An arginine stands out at one edge of this binding site, its long, positively charged side chain rising from a sheet lined largely with alanines and bordered by glycine-rich loops. The surface belongs to a putative auto-transporter adhesin head GIN domain-containing protein from Alphaproteobacteria, and the binder is a helical minibinder of 73 residues. All structures here are models, and every verdict comes from computed predictions rather than measured affinities.

Target sequence: MRLPVIMIGLGAAMAAGAAHAQSVEIKDAVVRVTVIPEARSDIKVEFLSTHPKLPVQVRQVGDKVVVDGGLNRKIRSCEGDGVRASVHVAGVGSIAYANMPQVVIRTPRDVNLDSGGAVFGTVGKSASLALSNAGCGDWTIANVAGQLKLNEAGSGDTYVGSVGRASLRVAGSGDIKTQAVKGPMDVNMAGSGDVWVGTLEGPLDVKIAGSGDVKVASGRVAAMTVSVAGSGGVVVDGAADSLKARIAGSGDVKVKAVKGAVSKAVLGSGDVVIG

Starting binder: MDPIEKYKEKMKKFVKLLKEYLKSKDEKARKTLEEYAEKNGFEKVYKDLFKVLKSKSPEKAEEGFEELMSMLS

Backbone model:
Amino acid sequence: MRLPVIMIGLGAAMAAGAAHAQSVEIKDAVVRVTVIPEARSDIKVEFLSTHPKLPVQVRQVGDKVVVDGGLNRKIRSCEGDGVRASVHVAGVGSIAYANMPQVVIRTPRDVNLDSGGAVFGTVGKSASLALSNAGCGDWTIANVAGQLKLNEAGSGDTYVGSVGRASLRVAGSGDIKTQAVKGPMDVNMAGSGDVWVGTLEGPLDVKIAGSGDVKVASGRVAAMTVSVAGSGGVVVDGAADSLKARIAGSGDVKVKAVKGAVSKAVLGSGDVVIG
Amino acid sequence: MDPIEKYKEKMKKFVKLLKEYLKSKDEKARKTLEEYAEKNGFEKVYKDLFKVLKSKSPEKAEEGFEELMSMLS
């Protein structure tokens, strides 16, 4: 005898068993988002304000909460930054930051976010954070105790406090600014965006294809490995334990001091400068 | 598609066009290379790499191309 187990069992299992969403996707949206990591196992979304011409829908798809702005291919341009930003939306007009719909997202302390459109967000203190930001909105991120994985694809800027370790990917023209990295940092860049780090205490691995720059303003870098194809550069205003640098093109690698071994290979007019 | 890999594929194509022109010296190959470099913002890299690779023996130039392709992998 077979009841419609699919309807009862799958519904209950889908809602209860594997049903706690583990990530958030914000898609095709013009929205301000406040992400609050906290001691919880589920994700909750609340609306603080709405805009009549920018309806935002929330649904669960598998293990994701989807915050859907419904603006596929309608977000034309972004101007200004932060609270001075405005976004041009086809069929709607220009939307100032102050008038954007506002959403609060409460998450577990291990935070996973995908963001697309013109999304202006903040993330509170987290245990770990994975954030992909596509489009033109900006993100401000408080301290991350453990790992930050950040993918900046598009023109948006991301500002970060202190992190335990960082994996940074930059494609397009957006910038990342991080106050401190207290462990390993790897950077993979394509295009013209920049990465700035206040203090780095750990190994550094940088791969640049294009014209973007990486600056480390201070700190003790362990092993430092740099690969630059193009005209981008790396500046470490601090000491490294060792340096391996490969440059193809006109990019430069500058390091204040290197305690141990230096290996360099340059094809083109670029330079590796120590001191 | 991963935007970083998409950009690297553009740069790989540029490298292949540069190699083709350096071997053939053909005017059509040069025009194709220069138009591609301009379209994708590789003009400065083209100028630098062409000058260095042109001055090398064919064996050394091939080593340079292999190094550049490995950096883009």

That arginine is the target's Arg246. In the starting model it forms a salt bridge with Glu67 and a hydrogen bond with Ser70, both on the binder's fourth helix, while the binder's Met71 lies alongside. The first helix stretches from the target's Arg169 to Ala229, and the third covers the region around the target's Ser250 and Leu267. Each candidate is compared with the parent, the best design so far, and all replacements are in the binder.

Replacing Asp48 with Val, in the third helix, gives a candidate predicted to bind far worse. In the parent, the aspartate rests against the target's Ser250 and hydrogen-bonds to Ser269. With valine, the binder no longer docks with any confidence. A hydrocarbon side chain cannot accept a hydrogen bond, so the likely cost is the loss of a polar partner for these serine-bearing loops. The parent stays.

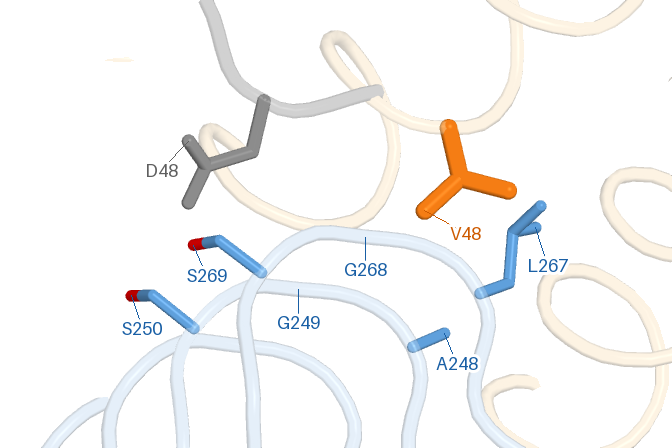
Asp48 to Val, with the candidate laid onto the parent's pose near the target's Ser250 and Ser269; the old side chain is gray, the new one orange and the target's residues blue. Here and below, any dashes link polar atoms that lie close in one sampled model; the description keeps to bonds found in a majority of the models.

With Phe14 to Met and Val45 to Leu, predicted affinity rises. Position 14, in the first helix, has no lasting contact with the target before or after. Position 45, in the third, sits on the target's Gly230 in both designs. Glycine leaves room for a longer side chain, and leucine also suits a helix better than valine does. Either effect could help, as could internal repacking around Met14, so the credit cannot be divided. Both replacements pass into the new parent.

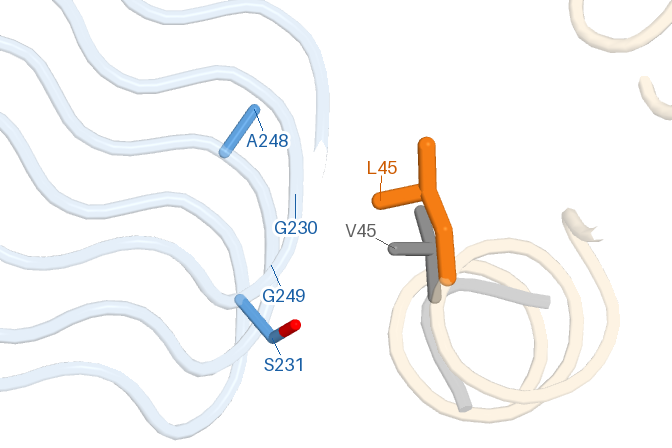
Val45 to Leu, with the target's Gly230, Ser231, Ala248 and Gly249.

Glu38 to Lys, in the second helix, leaves predicted binding about the same. Neither side chain engages the target, which probably explains why even a reversal of charge matters so little. The replacement is not kept.

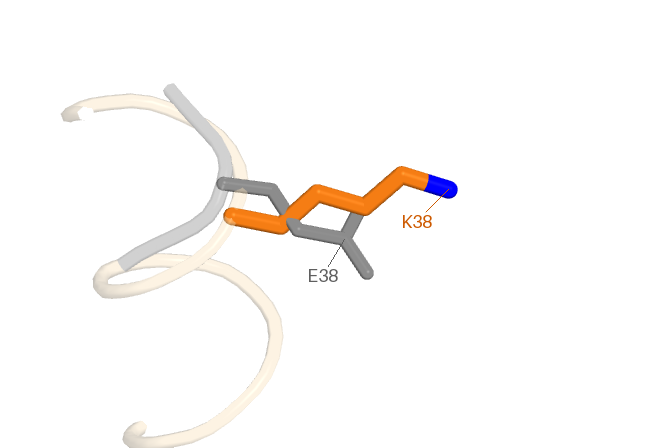
Glu38 to Lys, with no target residue close enough to draw.

Combining Asp48 to Ser with Val52 to Gln yields what is expected to be a weaker binder. The aspartate hydrogen-bonds to the target's Ser250 in this parent, whereas the serine lies against Gly249 and bonds to Ser269. One turn along the helix, glutamine keeps valine's contact with the target's Gly268 and also reaches Leu267. A short, neutral hydroxyl may be a poor substitute for a carboxylate, or glutamine may be too bulky so near the target's backbone. Both are dropped.

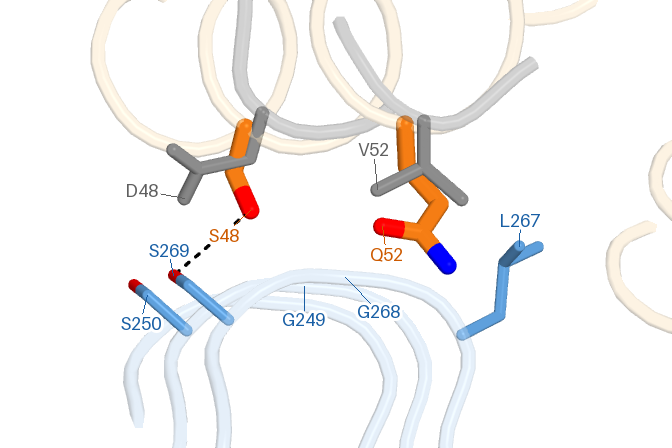
Asp48 to Ser and Val52 to Gln, near the target's Gly249, Ser250, Leu267, Gly268 and Ser269.

Met11 to Arg together with Leu49 to Phe makes predicted affinity fall sharply. In the parent, Met11 extends from the first helix onto the target's Ala209 and Ala229, and Leu49 lies against Ala248 and Leu267. The candidate has no reliable docked arrangement, so its contacts cannot be read. Burying a charge against alanines is plausibly costly, and a rigid aromatic ring may not fit where leucine does. The parent is unchanged.

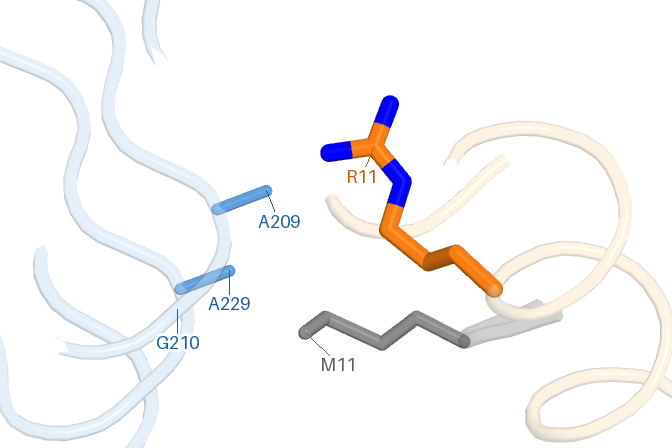
Met11 to Arg, with the candidate laid onto the parent's pose beside the target's Ala209, Gly210 and Ala229.

The candidate carrying Ser55 to Lys and Leu68 to Val is predicted to bind better. Loop position 55 makes no steady contact with the target in either form. In the fourth helix, Leu68 only grazes the target's Ala229 and Ala248, while the smaller valine settles onto Ala248. Elsewhere, the binder's Asp48 gains a hydrogen bond to the backbone of the target's Ser250. The shorter side chain may let the helices seat more snugly, although a contribution from the lysine cannot be excluded. This candidate becomes the parent.

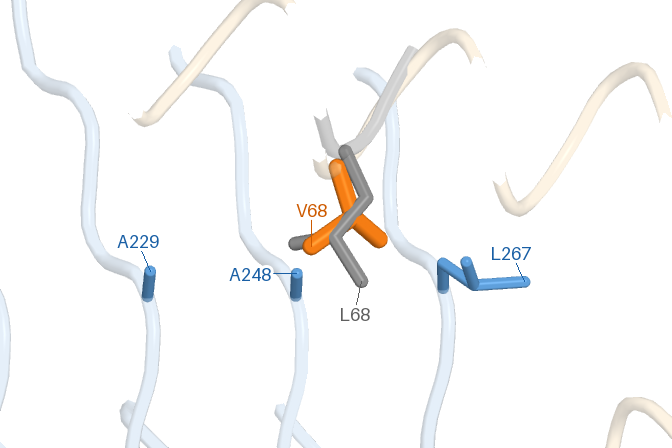
Leu68 to Val, with the target's Ala229, Ala248 and Leu267.

When Met11 goes to Leu and Ser70 to Asn, the result is expected to be a much weaker binder. Leucine still touches the target's Ala209 but misses Ala229, which the longer, unbranched methionine also reaches. Asparagine merely brushes the target's Arg246, where serine makes a hydrogen bond. Each replacement preserves the general character of its residue yet loses a specific contact, suggesting that shape matters at one or both positions. Neither is carried forward.

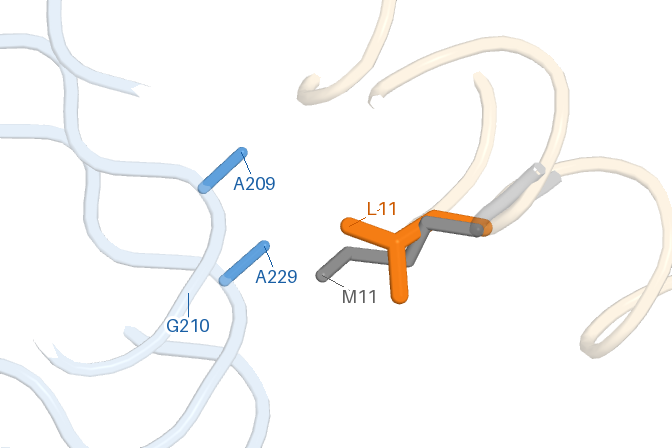
Met11 to Leu, with the target's Ala209, Gly210 and Ala229.

Changing Val52 to Ala raises predicted affinity. Valine presses on the target's Gly268, whereas alanine makes only glancing contact with Leu267 and Gly268. Added contact therefore cannot explain the gain. Alanine favors helix formation and may let the third helix lie closer to the target's loop, a reading consistent with the poorer showing of the candidate that had glutamine here. Ala52 joins the parent.

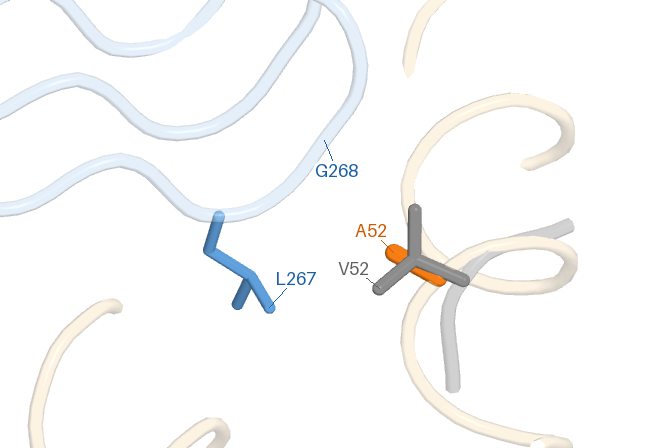
Val52 to Ala, facing the target's Leu267 and Gly268.

Glu5 to Asp with Leu33 to Ala produces no clear change in predicted affinity. These positions, in the first and second helices, have no persistent contact with the target in either design. Some contacts elsewhere do disappear: the binder's Met11 leaves the target's Ala229, Asp48 loses its hydrogen bond to Ser269, and Leu49 leaves Ala248. The outcome does not reflect those losses, a caution against leaning too hard on any single modelled contact. The parent is retained.

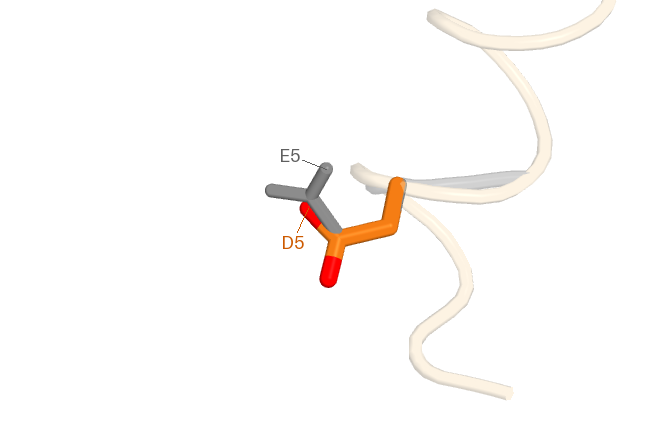
Glu5 to Asp, with no target residue within drawing range.

Glu5 to Asp on its own is predicted to bind about as well as the parent. The side chain shortens, keeps its charge and still has no steady partner on the target, so little appears to be at stake. Glu5 remains.

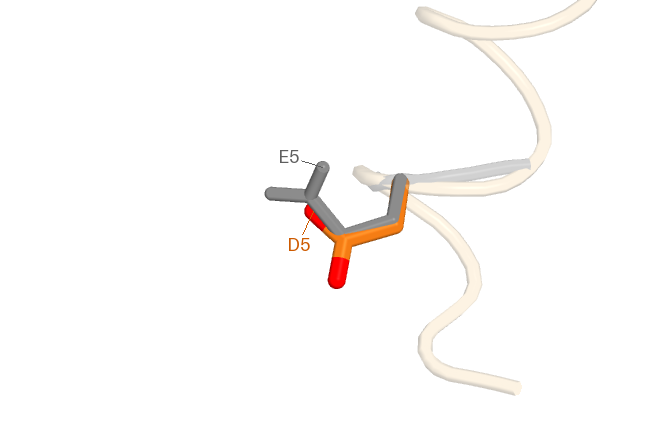
Glu5 to Asp as a single replacement, again with no target residue near enough to show.

For Leu53 to Thr plus Glu67 to Val, predicted affinity drops steeply. Threonine still meets the target's Leu267 but offers less hydrophobic surface than leucine. Valine has no charge and scarcely reaches the target's Arg246, so the salt bridge is gone. That is the more visible loss, though both new residues are also branched near the backbone, which helices tend to disfavor. The pair is discarded.

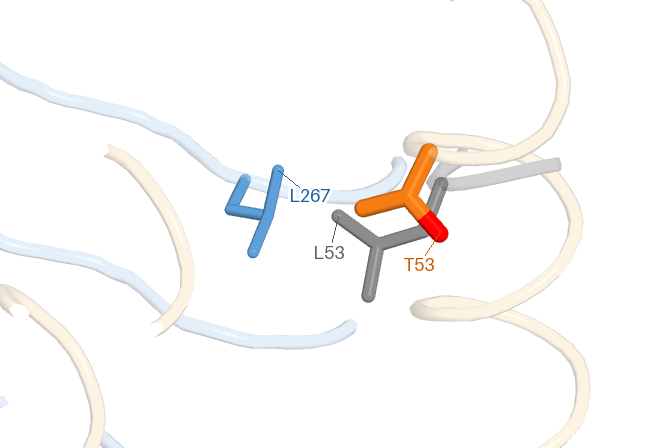
Leu53 to Thr, beside the target's Leu267.

A candidate with Ile4 to Val and Lys56 to Met is predicted to bind worse. In the first helix, isoleucine spreads across the target's Arg169, Val170, Asn188 and Ala190. Valine keeps Arg169 and Ala190 and picks up Ala171, but gives up Val170 and Asn188. Loop position 56 only skims the target's Leu267 with either side chain. Reduced coverage at position 4 is the likelier cause, and a new salt bridge from the binder's Glu5 to the target's Arg169 does not make up the difference. The parent stands.

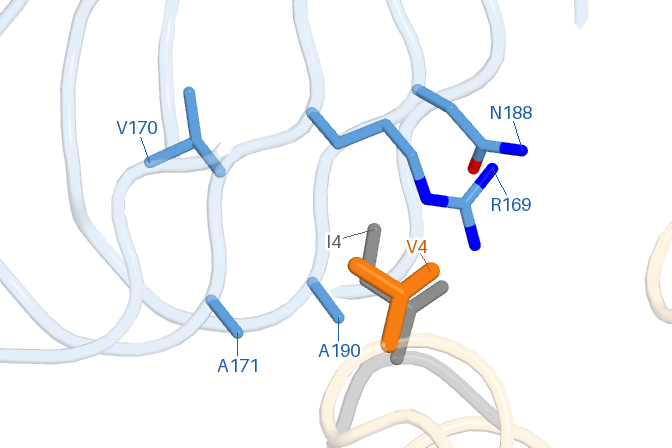
Ile4 to Val, over the target's Arg169, Val170, Ala171, Asn188 and Ala190.

Introducing Pro3 to Arg and Leu53 to Arg gives a far weaker binder by prediction. At the start of the first helix, proline lightly touches the target's Ala153 and Ala171, while arginine leans on Ala153 and hydrogen-bonds to its backbone. Arg53 keeps the contact with the target's Leu267. The contacts alone do not explain the decline. Possible costs are a charge beside a hydrophobic side chain and the loss of a proline well suited to beginning a helix. Neither replacement is adopted.

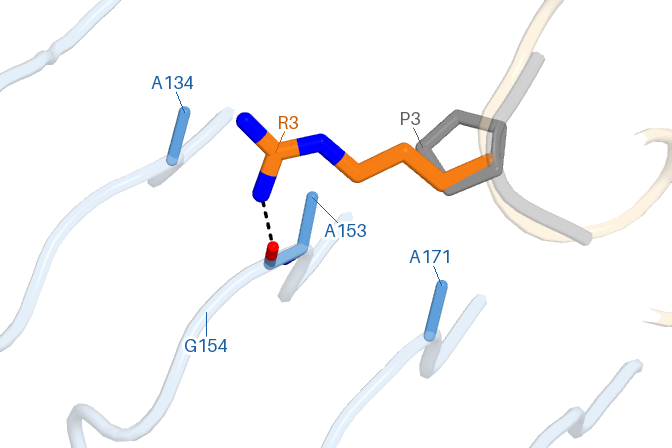
Pro3 to Arg, near the target's Ala134, Ala153, Gly154 and Ala171.

Leu45 to Pro paired with Glu67 to Gln is predicted to bind much worse. Proline hardly touches the target's Gly230, which leucine covers, and it probably distorts the third helix. Glutamine has glutamate's shape without its charge, and trades the salt bridge for faint contacts with the target's Arg246, Ile247, Ala265 and Leu267. The binder's Leu72 gains a contact with the target's Ala229, but Asp48 loses its hydrogen bond to Ser269. Either replacement could be responsible, and both are set aside.

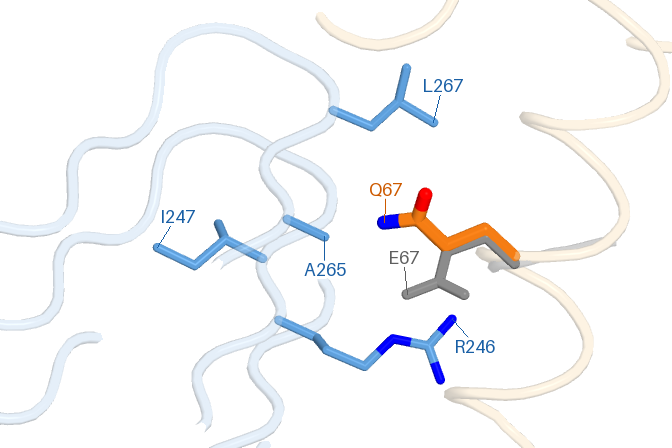
Glu67 to Gln, with the target's Arg246, Ile247, Ala265 and Leu267.

With Tyr7 to Trp and Glu67 to Leu, predicted affinity falls a long way. Tyrosine, in the first helix, lies across the target's Ala190, Gly191, Ala209 and Gly210. Tryptophan keeps the alanines and hydrogen-bonds to the backbone of Ala209, but lifts off the glycines. Leucine rests against the target's Arg246 and Ala265 with no salt bridge. Every candidate lacking Glu67 fares much worse, which points to the value of its charge, although each also carries another replacement. The parent is kept.

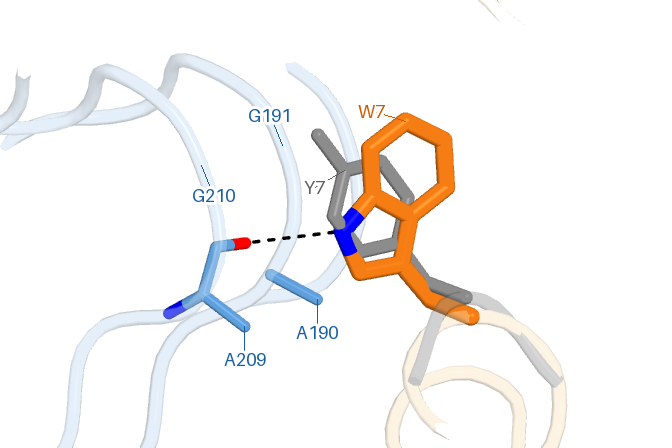
Tyr7 to Trp, over the target's Ala190, Gly191, Ala209 and Gly210.

The best design overall is thus the parent carrying Phe14 to Met, Val45 to Leu, Val52 to Ala, Ser55 to Lys and Leu68 to Val. It is predicted to bind far better than the starting design, and its interface is modelled with confidence.

Final binder: MDPIEKYKEKMKKMVKLLKEYLKSKDEKARKTLEEYAEKNGFEKLYKDLFKALKKKSPEKAEEGFEEVMSMLS

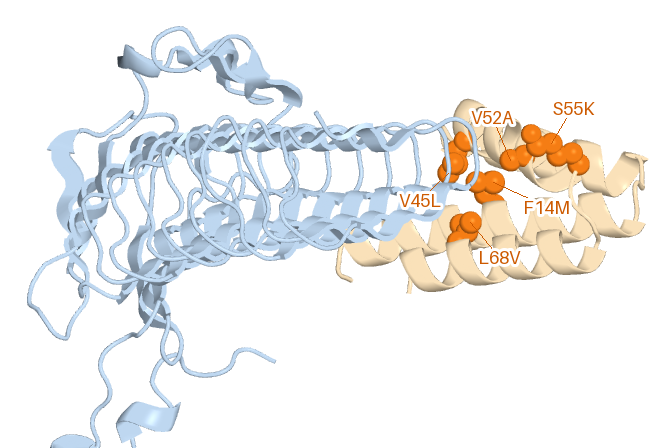
The final complex, with the target in pale blue, the binder in pale orange and the side chains that differ from the start as orange spheres.

For this target, the predictions favor a close-fitting hydrophobic face with polar anchors at its edges. On the binder, that means aspartate at 48 for the target's loops around Ser250 and Ser269, and glutamate at 67 with serine at 70 for Arg246. Between them, the favored design has Ile4 and Tyr7 over the target's Ala190 region, Met11 reaching Ala209 and Ala229, Leu45 on Gly230, and Leu49 and Leu53 against Leu267. Compact side chains suit the close approaches, with alanine at 52 and, less certainly, valine at 68. The binder's Asp2, paired with the target's Arg169, and Met71, spread from Val228 to Ala248, persist from the start but are untested.

The predictions argue most directly against a hydrophobic residue at 48. Evidence from paired replacements also discourages removing the charge at 67, putting charged or polar groups on the hydrophobic face, shortening the reach of positions 4 and 11, and placing proline within the third helix.